# Nanobody variants against a DUF695 domain-containing protein

The target was a DUF695 domain-containing protein from Flavobacteriaceae, of which this sequence may be a single domain: MEWLTTQTEYEGLPLYLRIPNYKNIWEYKSRYPELISITHEFESTKDNGLPTSGYNKSLMDFDFDVVNIFQGENSGIIFLVETYGGERNYWFYGEDSKAISKLFNELKSKYPDKKIKLDCQNNSDWSFIKDYPVQLYKNQ

The site spanned several strands, with adjoining loops and some helical residues, and mixed acidic side chains with aromatic and aliphatic ones.

The starting binder was a nanobody (VHH): QLQLVESGGGLVQAGGSLRLSCTASGSSRIMGWFRQGPGKEREFVAVIFWRIDRTYYVDSVKGRFTISRDNAKNTLYLQMNSLKSEDTAVYYCAARVEMSPPYAYWGKGTRVTVSS

Modelled complex:
Amino acid sequence: MEWLTTQTEYEGLPLYLRIPNYKNIWEYKSRYPELISITHEFESTKDNGLPTSGYNKSLMDFDFDVVNIFQGENSGIIFLVETYGGERNYWFYGEDSKAISKLFNELKSKYPDKKIKLDCQNNSDWSFIKDYPVQLYKNQ
Amino acid sequence: QLQLVESGGGLVQAGGSLRLSCTASGSSRIMGWFRQGPGKEREFVAVIFWRIDRTYYVDSVKGRFTISRDNAKNTLYLQMNSLKSEDTAVYYCAARVEMSPPYAYWGKGTRVTVSS
């Protein structure tokens, strides 16, 4: 899967976005009504909220595992990885909160030193993508 | 819907101090201070990560400004010492809550004027 990377400033801080290049992400909308976030709070950051270089490099395996949390489960998709303000937010749409809760607990067990949190909210109209301050995907 | 109210701004001489407050109507994940000087874009000043109690500052205020909080009062503070004319700005409190874009909630701001 190809990824699109965008860097900009939002309110005076760097905003880094990694966005999967889906051919048509909107075909998943009816299947995945649950908005899911996994938030990773950085342990080592620059004054502008970006992770320090060495610390960021140490996150490579962890980042891969979070991005691919639904691999082989077919119960959700990732649509955005956001680095801003001292944290990295992994945004997904999923089938329900139960499937991701199990996968998240496995992730926590593998990375007990990472400060991560799972949150879920129904968002069946996919308004989060549409209302994001930077356009993520072309409209349907 | 989170409400944020700043206070404590005013006129102060260079080298002086002010303490800004921001009272929140509820809990948030991250809170920060931003400022907009005359004819300038709004810029980051300081942030505190509520859960881990870590703080970060823009270089120009490091060592002079201190961000802190009182969880019992849902109040964020900015202690500003050794003020300079370039610190003149409207200071805004902003917050990110669960399941929101970055800094989805903003206060109306409080004006700080540093005279030489």

All structures and outcomes here were computed predictions, with no affinity measurements behind them. Numbering runs sequentially along each chain and follows no antibody scheme. Each candidate was made from, and compared with, the best design so far, called the parent. All mutations were in the binder.

1. Arg96Lys and Ser100Gln changed an arginine that formed salt bridges with target Glu82 and Glu87, and a serine that grazed target Trp91 and Phe128. The candidate was far inferior by the score and had no reliable pose. Lysine may not span neighbouring carboxylates as arginine does, or glutamine may have been too large; the effects were not separated.

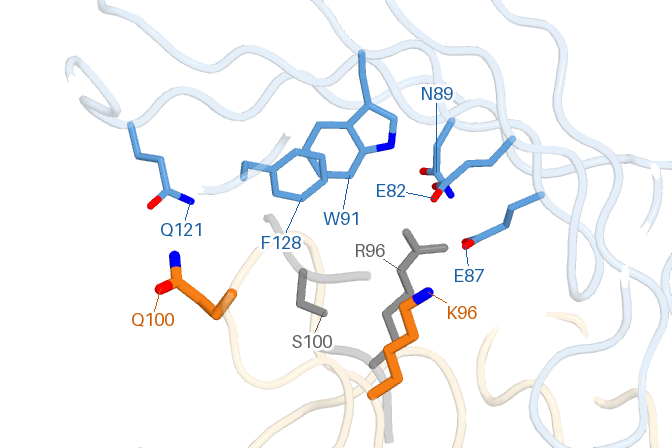
Arg96Lys and Ser100Gln, with old side chains gray, new ones orange, and target residues, including Glu82, Glu87, Trp91 and Phe128, blue. Only one of the repeated predictions is pictured each time, with dashes for its possible hydrogen bonds; the description keeps to bonds found in a majority of the models.

2. Arg54Tyr was paired with Tyr103Phe. Arg54 had hydrogen-bonded to the backbone of target Glu43, close to the like charge of target Lys115, while Tyr103 lay against target Tyr84. The score was essentially unchanged, and the parent was kept. In a shifted pose, Tyr54 met target Thr45 and Asp47, Phe103 met target Glu11 and Tyr84, and binder Arg29 lost its hydrogen bond to target Asn89. Gains and losses may have cancelled.

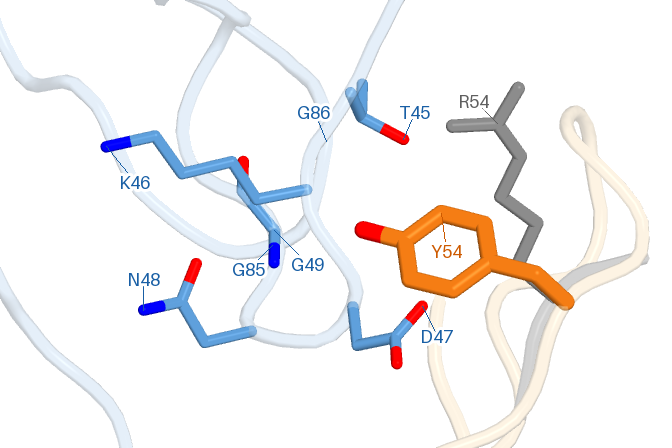
Arg54Tyr near target Thr45 and Asp47, with the parent laid onto the new pose.

3. Ser100Met put a long hydrophobic side chain where serine had only brushed target Trp91 and Phe128. By the score, the result was far inferior. No dependable pose emerged, suggesting that this loop position suited a small or polar residue despite the nearby aromatic rings.

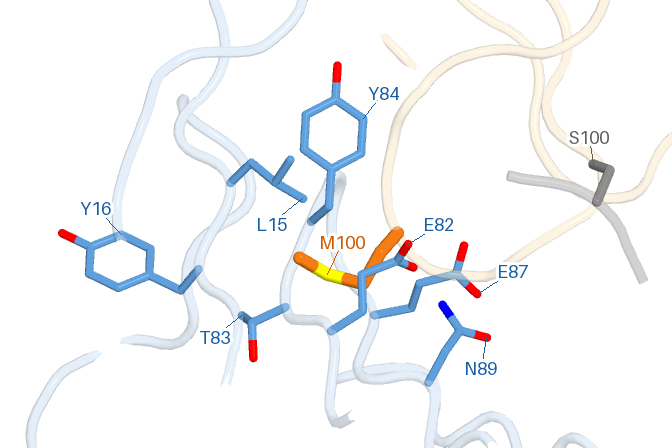
Ser100Met laid onto the parent's pose, with target Leu15, Glu82 and Tyr84.

4. Arg29Ser shortened a side chain that had hydrogen-bonded to target Thr39 and Asn89 and formed a salt bridge with Glu87. This candidate was inferior by the score, and its placement was uncertain. Serine probably lacked the reach to maintain those hydrogen bonds.

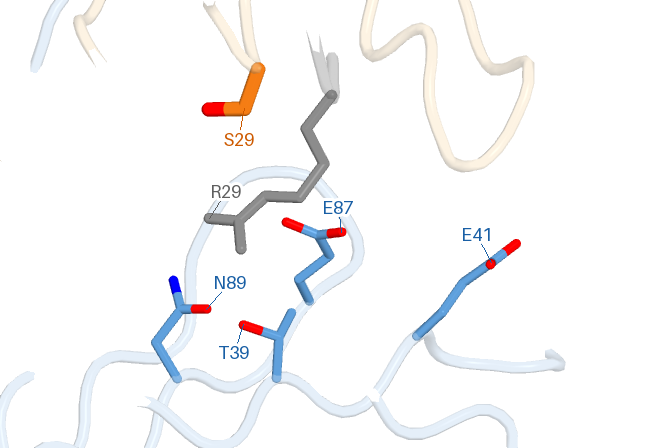
Arg29Ser with target Thr39, Glu41, Glu87 and Asn89.

5. Tyr56Gln replaced a ring resting on target Thr45 with a flexible amide. It proved far inferior by the score and could not be placed confidently. The broad packing surface of tyrosine may have helped seat the binder on this target loop.

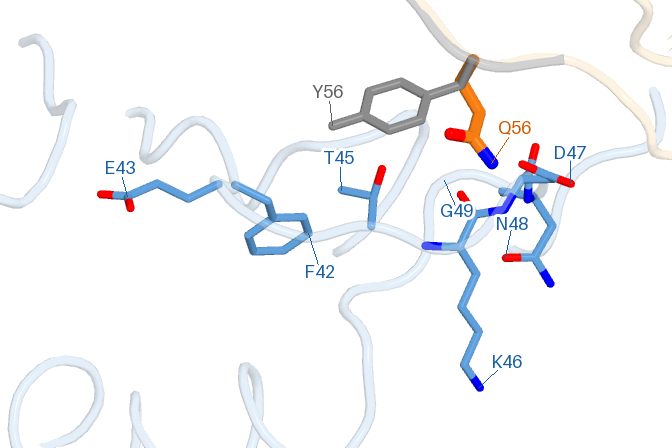
Tyr56Gln laid onto the parent's pose, near target Thr45, Asp47 and Asn48.

6. Arg51Tyr came with Tyr56Asp. Arg51 had formed a salt bridge with target Glu41 while lying against the like-charged Lys117, and Tyr56 had touched target Thr45. The pair was far inferior by the score, with no trustworthy pose. Losing the salt bridge, losing the ring at 56, or bringing an acid near target Asp47 could each have contributed.

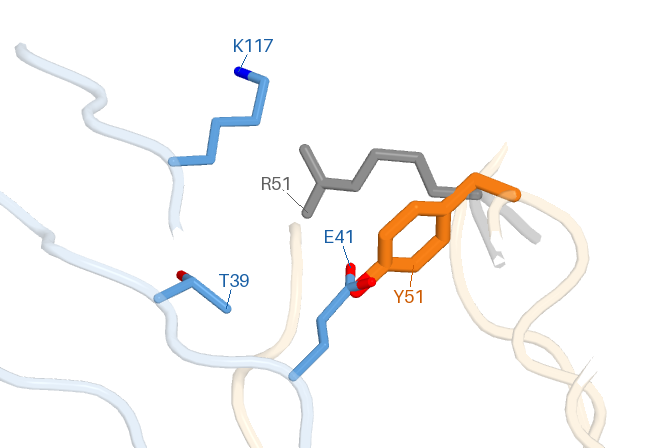
Arg51Tyr laid onto the parent's pose, with target Thr39, Glu41 and Lys117.

7. Val97Gly removed a side chain that had no consistent contact with the target. The candidate was superior by the score and became the parent. Gly97 made no steady contact either, but binder Arg29, Ile30 and Val47 gained packing against target Glu87, Tyr84 and Leu13, respectively, while binder Phe44 left Leu13. Glycine may have acted indirectly, letting the loop settle differently.

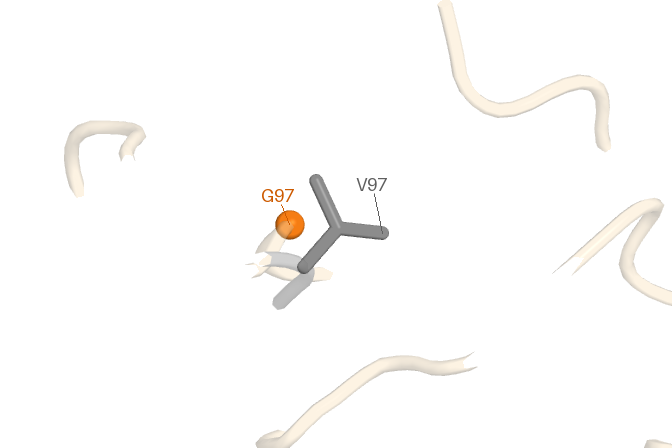
Val97Gly, with no target residue near enough to be drawn.

8. Glu98Ile removed a charge that had paired with target Lys117 but also sat near the acidic Asp119. The candidate was far inferior by the score and lacked a reliable pose. The salt bridge may have mattered in this particular parent, although the contacts alone did not explain so large a drop.

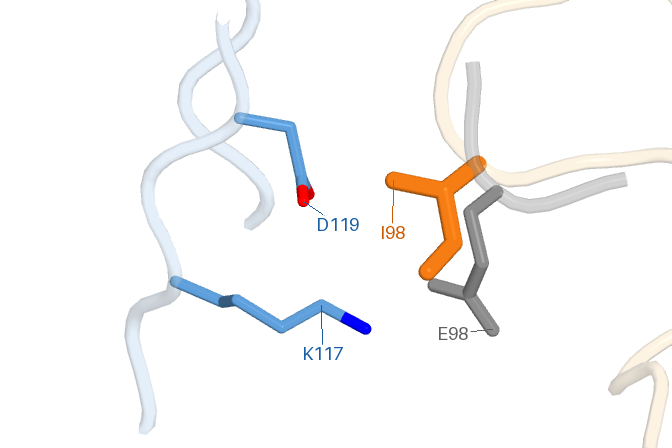
Glu98Ile with target Lys117 and Asp119.

9. Ile52Ser was combined with Tyr103Phe. In this parent, Ile52 touched target Glu41 and Thr45, and Tyr103 touched target Tyr10, Glu11 and Tyr84. The result was superior by the score, and both mutations were carried forward. Ser52 hydrogen-bonded to target Glu41, and binder Arg54 to target Thr45. Phe103 kept only its contact with target Tyr84, and some packing was lost elsewhere. A hydroxyl plausibly suited the carboxylate better than a hydrocarbon did, but neither mutation was tested alone.

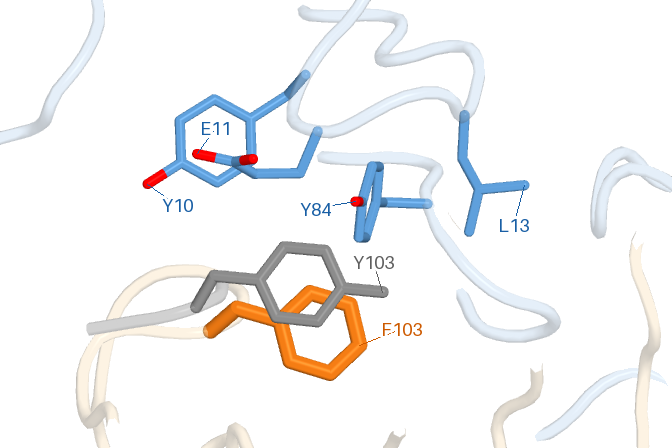
Tyr103Phe with target Tyr10, Glu11, Leu13 and Tyr84.

10. Met99Asn and Pro102Arg altered the same loop. Met99 had nestled among target Leu35, Ile36, Trp91, Asp119, Cys120 and Gln121, and Pro102 against target Tyr10, Glu82, Tyr84 and Tyr132. Far inferior by the score, the candidate had no dependable pose. Either polar replacement may have disrupted nonpolar packing, and arginine also added bulk.

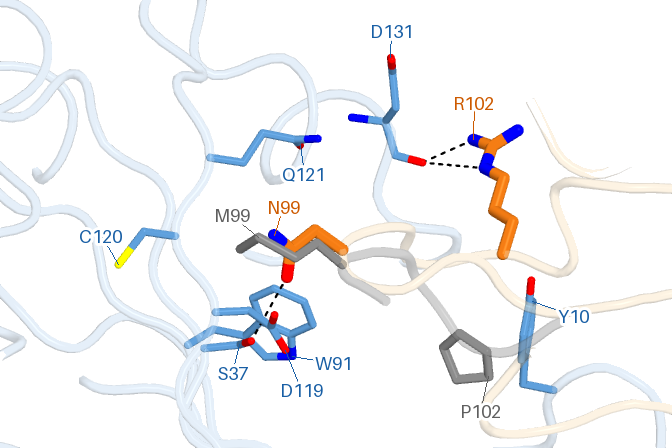
Met99Asn and Pro102Arg with target Tyr10, Trp91, Asp119 and Gln121.

11. Glu98Tyr with Met99Asn replaced both the partner of target Lys117 and the methionine lying among target Leu35, Trp91 and their neighbours. By the score, this combination was far inferior. Tyr98 only skimmed target Lys117 and Asp119. Asn99 hydrogen-bonded to target Ser37 and still touched Leu35, Trp91 and Asp119, but lost Ile36, Cys120 and Gln121. The new bond apparently could not offset the combined loss of packing and charge pairing.

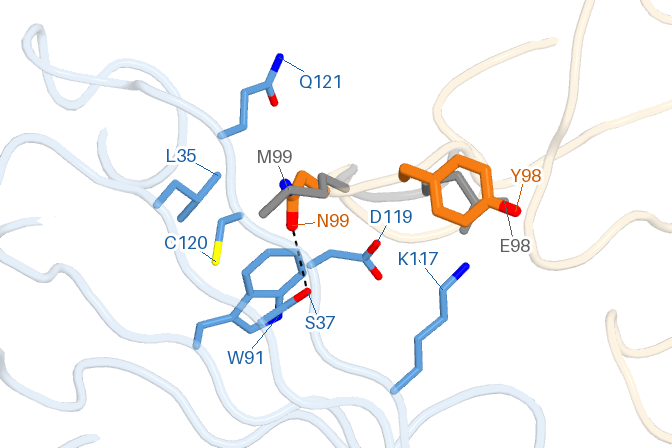
Met99Asn and Glu98Tyr with target Leu35, Ser37, Trp91, Lys117 and Asp119.

12. Met99Gln and Ser100Tyr changed the methionine packed against the target's strands and the serine at the edge of target Trp91 and Phe128. The candidate came out far inferior by the score, with its pose unresolved. Glutamine has roughly methionine's length but is polar, and tyrosine is much larger than serine, so either could have been responsible.

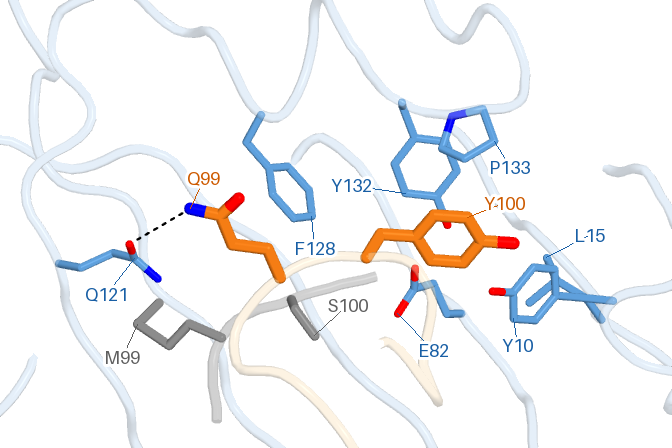
Met99Gln and Ser100Tyr with target Tyr10, Gln121, Phe128 and Tyr132.

13. Glu98Ile was tried again, now in the parent carrying Ser52 and Phe103, where Glu98 still paired with target Lys117 near Asp119. This time it was about level by the score, and it was not adopted. Ile98 rested against target Asp119, and binder Met99 gained contact with target Ser37. New packing and reduced repulsion may have balanced the lost salt bridge. The contrast with candidate 8 suggested that the cost depended on the rest of the binder.

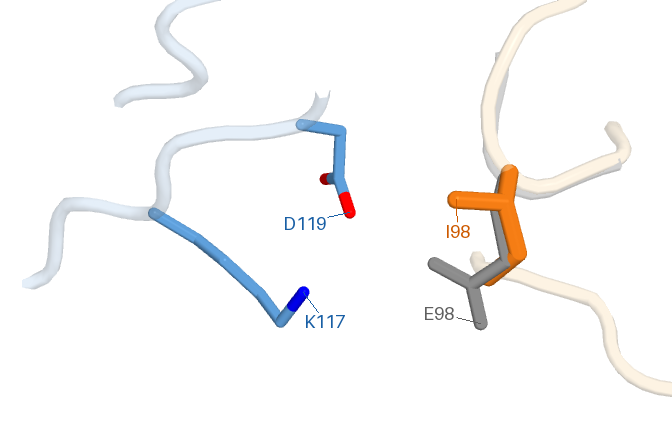
Glu98Ile beside target Lys117 and Asp119.

14. Ser28Thr accompanied Pro102Gly. Ser28 had no stable target contact, whereas Pro102 lay against target Tyr10, Glu82, Tyr84 and Tyr132. The candidate was far superior by the score and became the parent. Thr28 likewise made no steady contact, and Gly102 only grazed target Tyr10 and Pro133. Binder Arg29 gained a hydrogen bond to target Ser37, and binder Ile30 and Phe44 gained packing with target Tyr84 and Glu11, respectively. Binder Arg29 and Arg96 lost their salt bridges to target Glu87, and binder Tyr56 left target Asp47. A freer loop may have let the interface resettle, though a contribution from Thr28 could not be excluded.

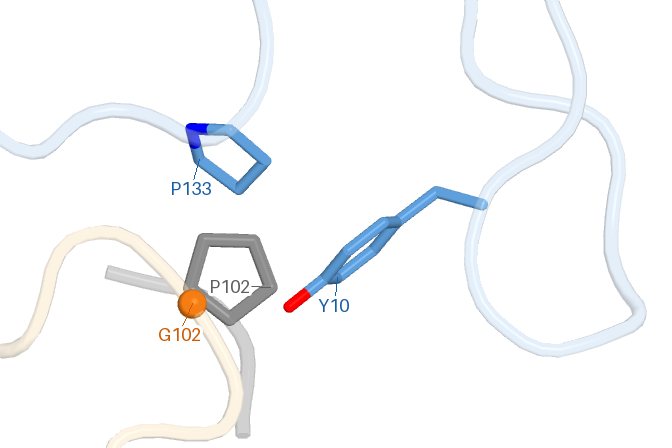
Pro102Gly near target Tyr10 and Pro133, with the earlier binder laid onto the new pose.

15. Arg54Lys was made together with Pro101Phe. Arg54 had hydrogen-bonded to target Thr45 and the backbone of Phe42, while Pro101 sat against target Phe128, Asp131 and Tyr132. The pair was far inferior by the score. Lys54 bonded to the backbone of target Glu43 instead, and Phe101 met target Tyr10, Leu15, Glu82, Tyr132 and Pro133. The contacts just gained by binder Arg29, Ile30 and Phe44 disappeared, so one or both mutations may have disturbed the wider fit.

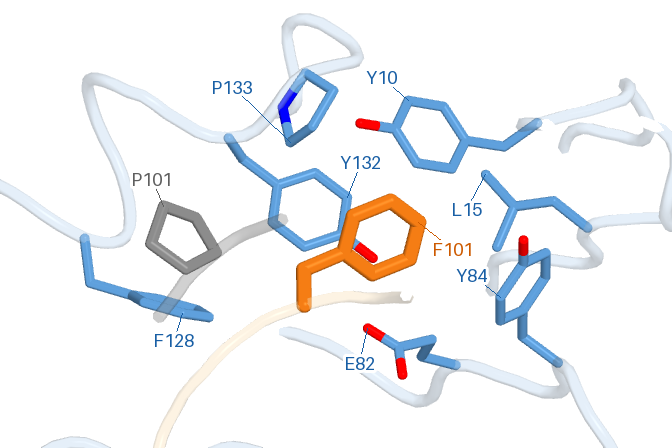
Pro101Phe with target Tyr10, Leu15, Glu82, Phe128 and Tyr132.

Candidate 14 was the best overall and far superior to the start by the score, with a confidently predicted interface. It carried Ser28Thr, Ile52Ser, Val97Gly, Pro102Gly and Tyr103Phe.

Its sequence was: QLQLVESGGGLVQAGGSLRLSCTASGSTRIMGWFRQGPGKEREFVAVIFWRSDRTYYVDSVKGRFTISRDNAKNTLYLQMNSLKSEDTAVYYCAARGEMSPGFAYWGKGTRVTVSS

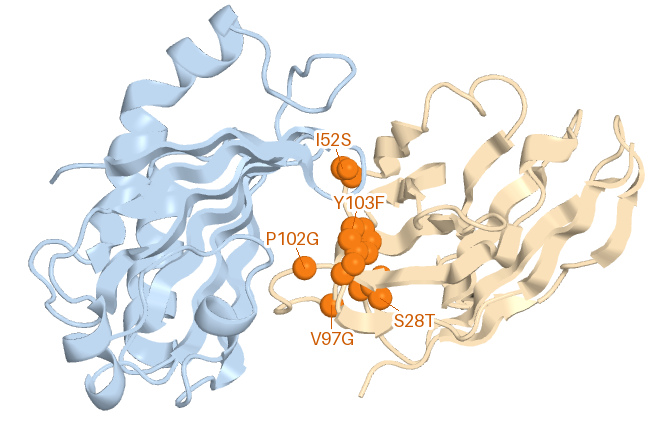
The final complex, with the target pale blue, the binder pale orange, and side chains that differ from the start as orange spheres.

For this target, the predictions favored a long hydrogen-bond donor at binder position 29, reaching target Ser37, Thr39 and Asn89, and an aromatic ring at 56, against target Leu13, Asn48, Gly49 and Gly85. Evidence from paired mutations also favored a long hydrophobic residue at 99 beside target Leu35 and Trp91, a compact proline at 101 against target Phe128 and Tyr132, and arginines at 54 and 96 for target Thr45 and Glu82, respectively. Serine at 52, by target Glu41, was favored together with phenylalanine at 103, by target Tyr10 and Glu11.

Within the binder's long loop, the predictions preferred small residues between the main contacts: glycine at 97, serine at 100 and, together with Thr28, glycine at 102. They disfavored bulk at 100 and loss of the ring at 56, as well as combinations that put an amide at 99 or a large side chain at 101 or 102. Glutamate remained the safer choice at 98, opposite target Lys117, although one parent tolerated isoleucine there.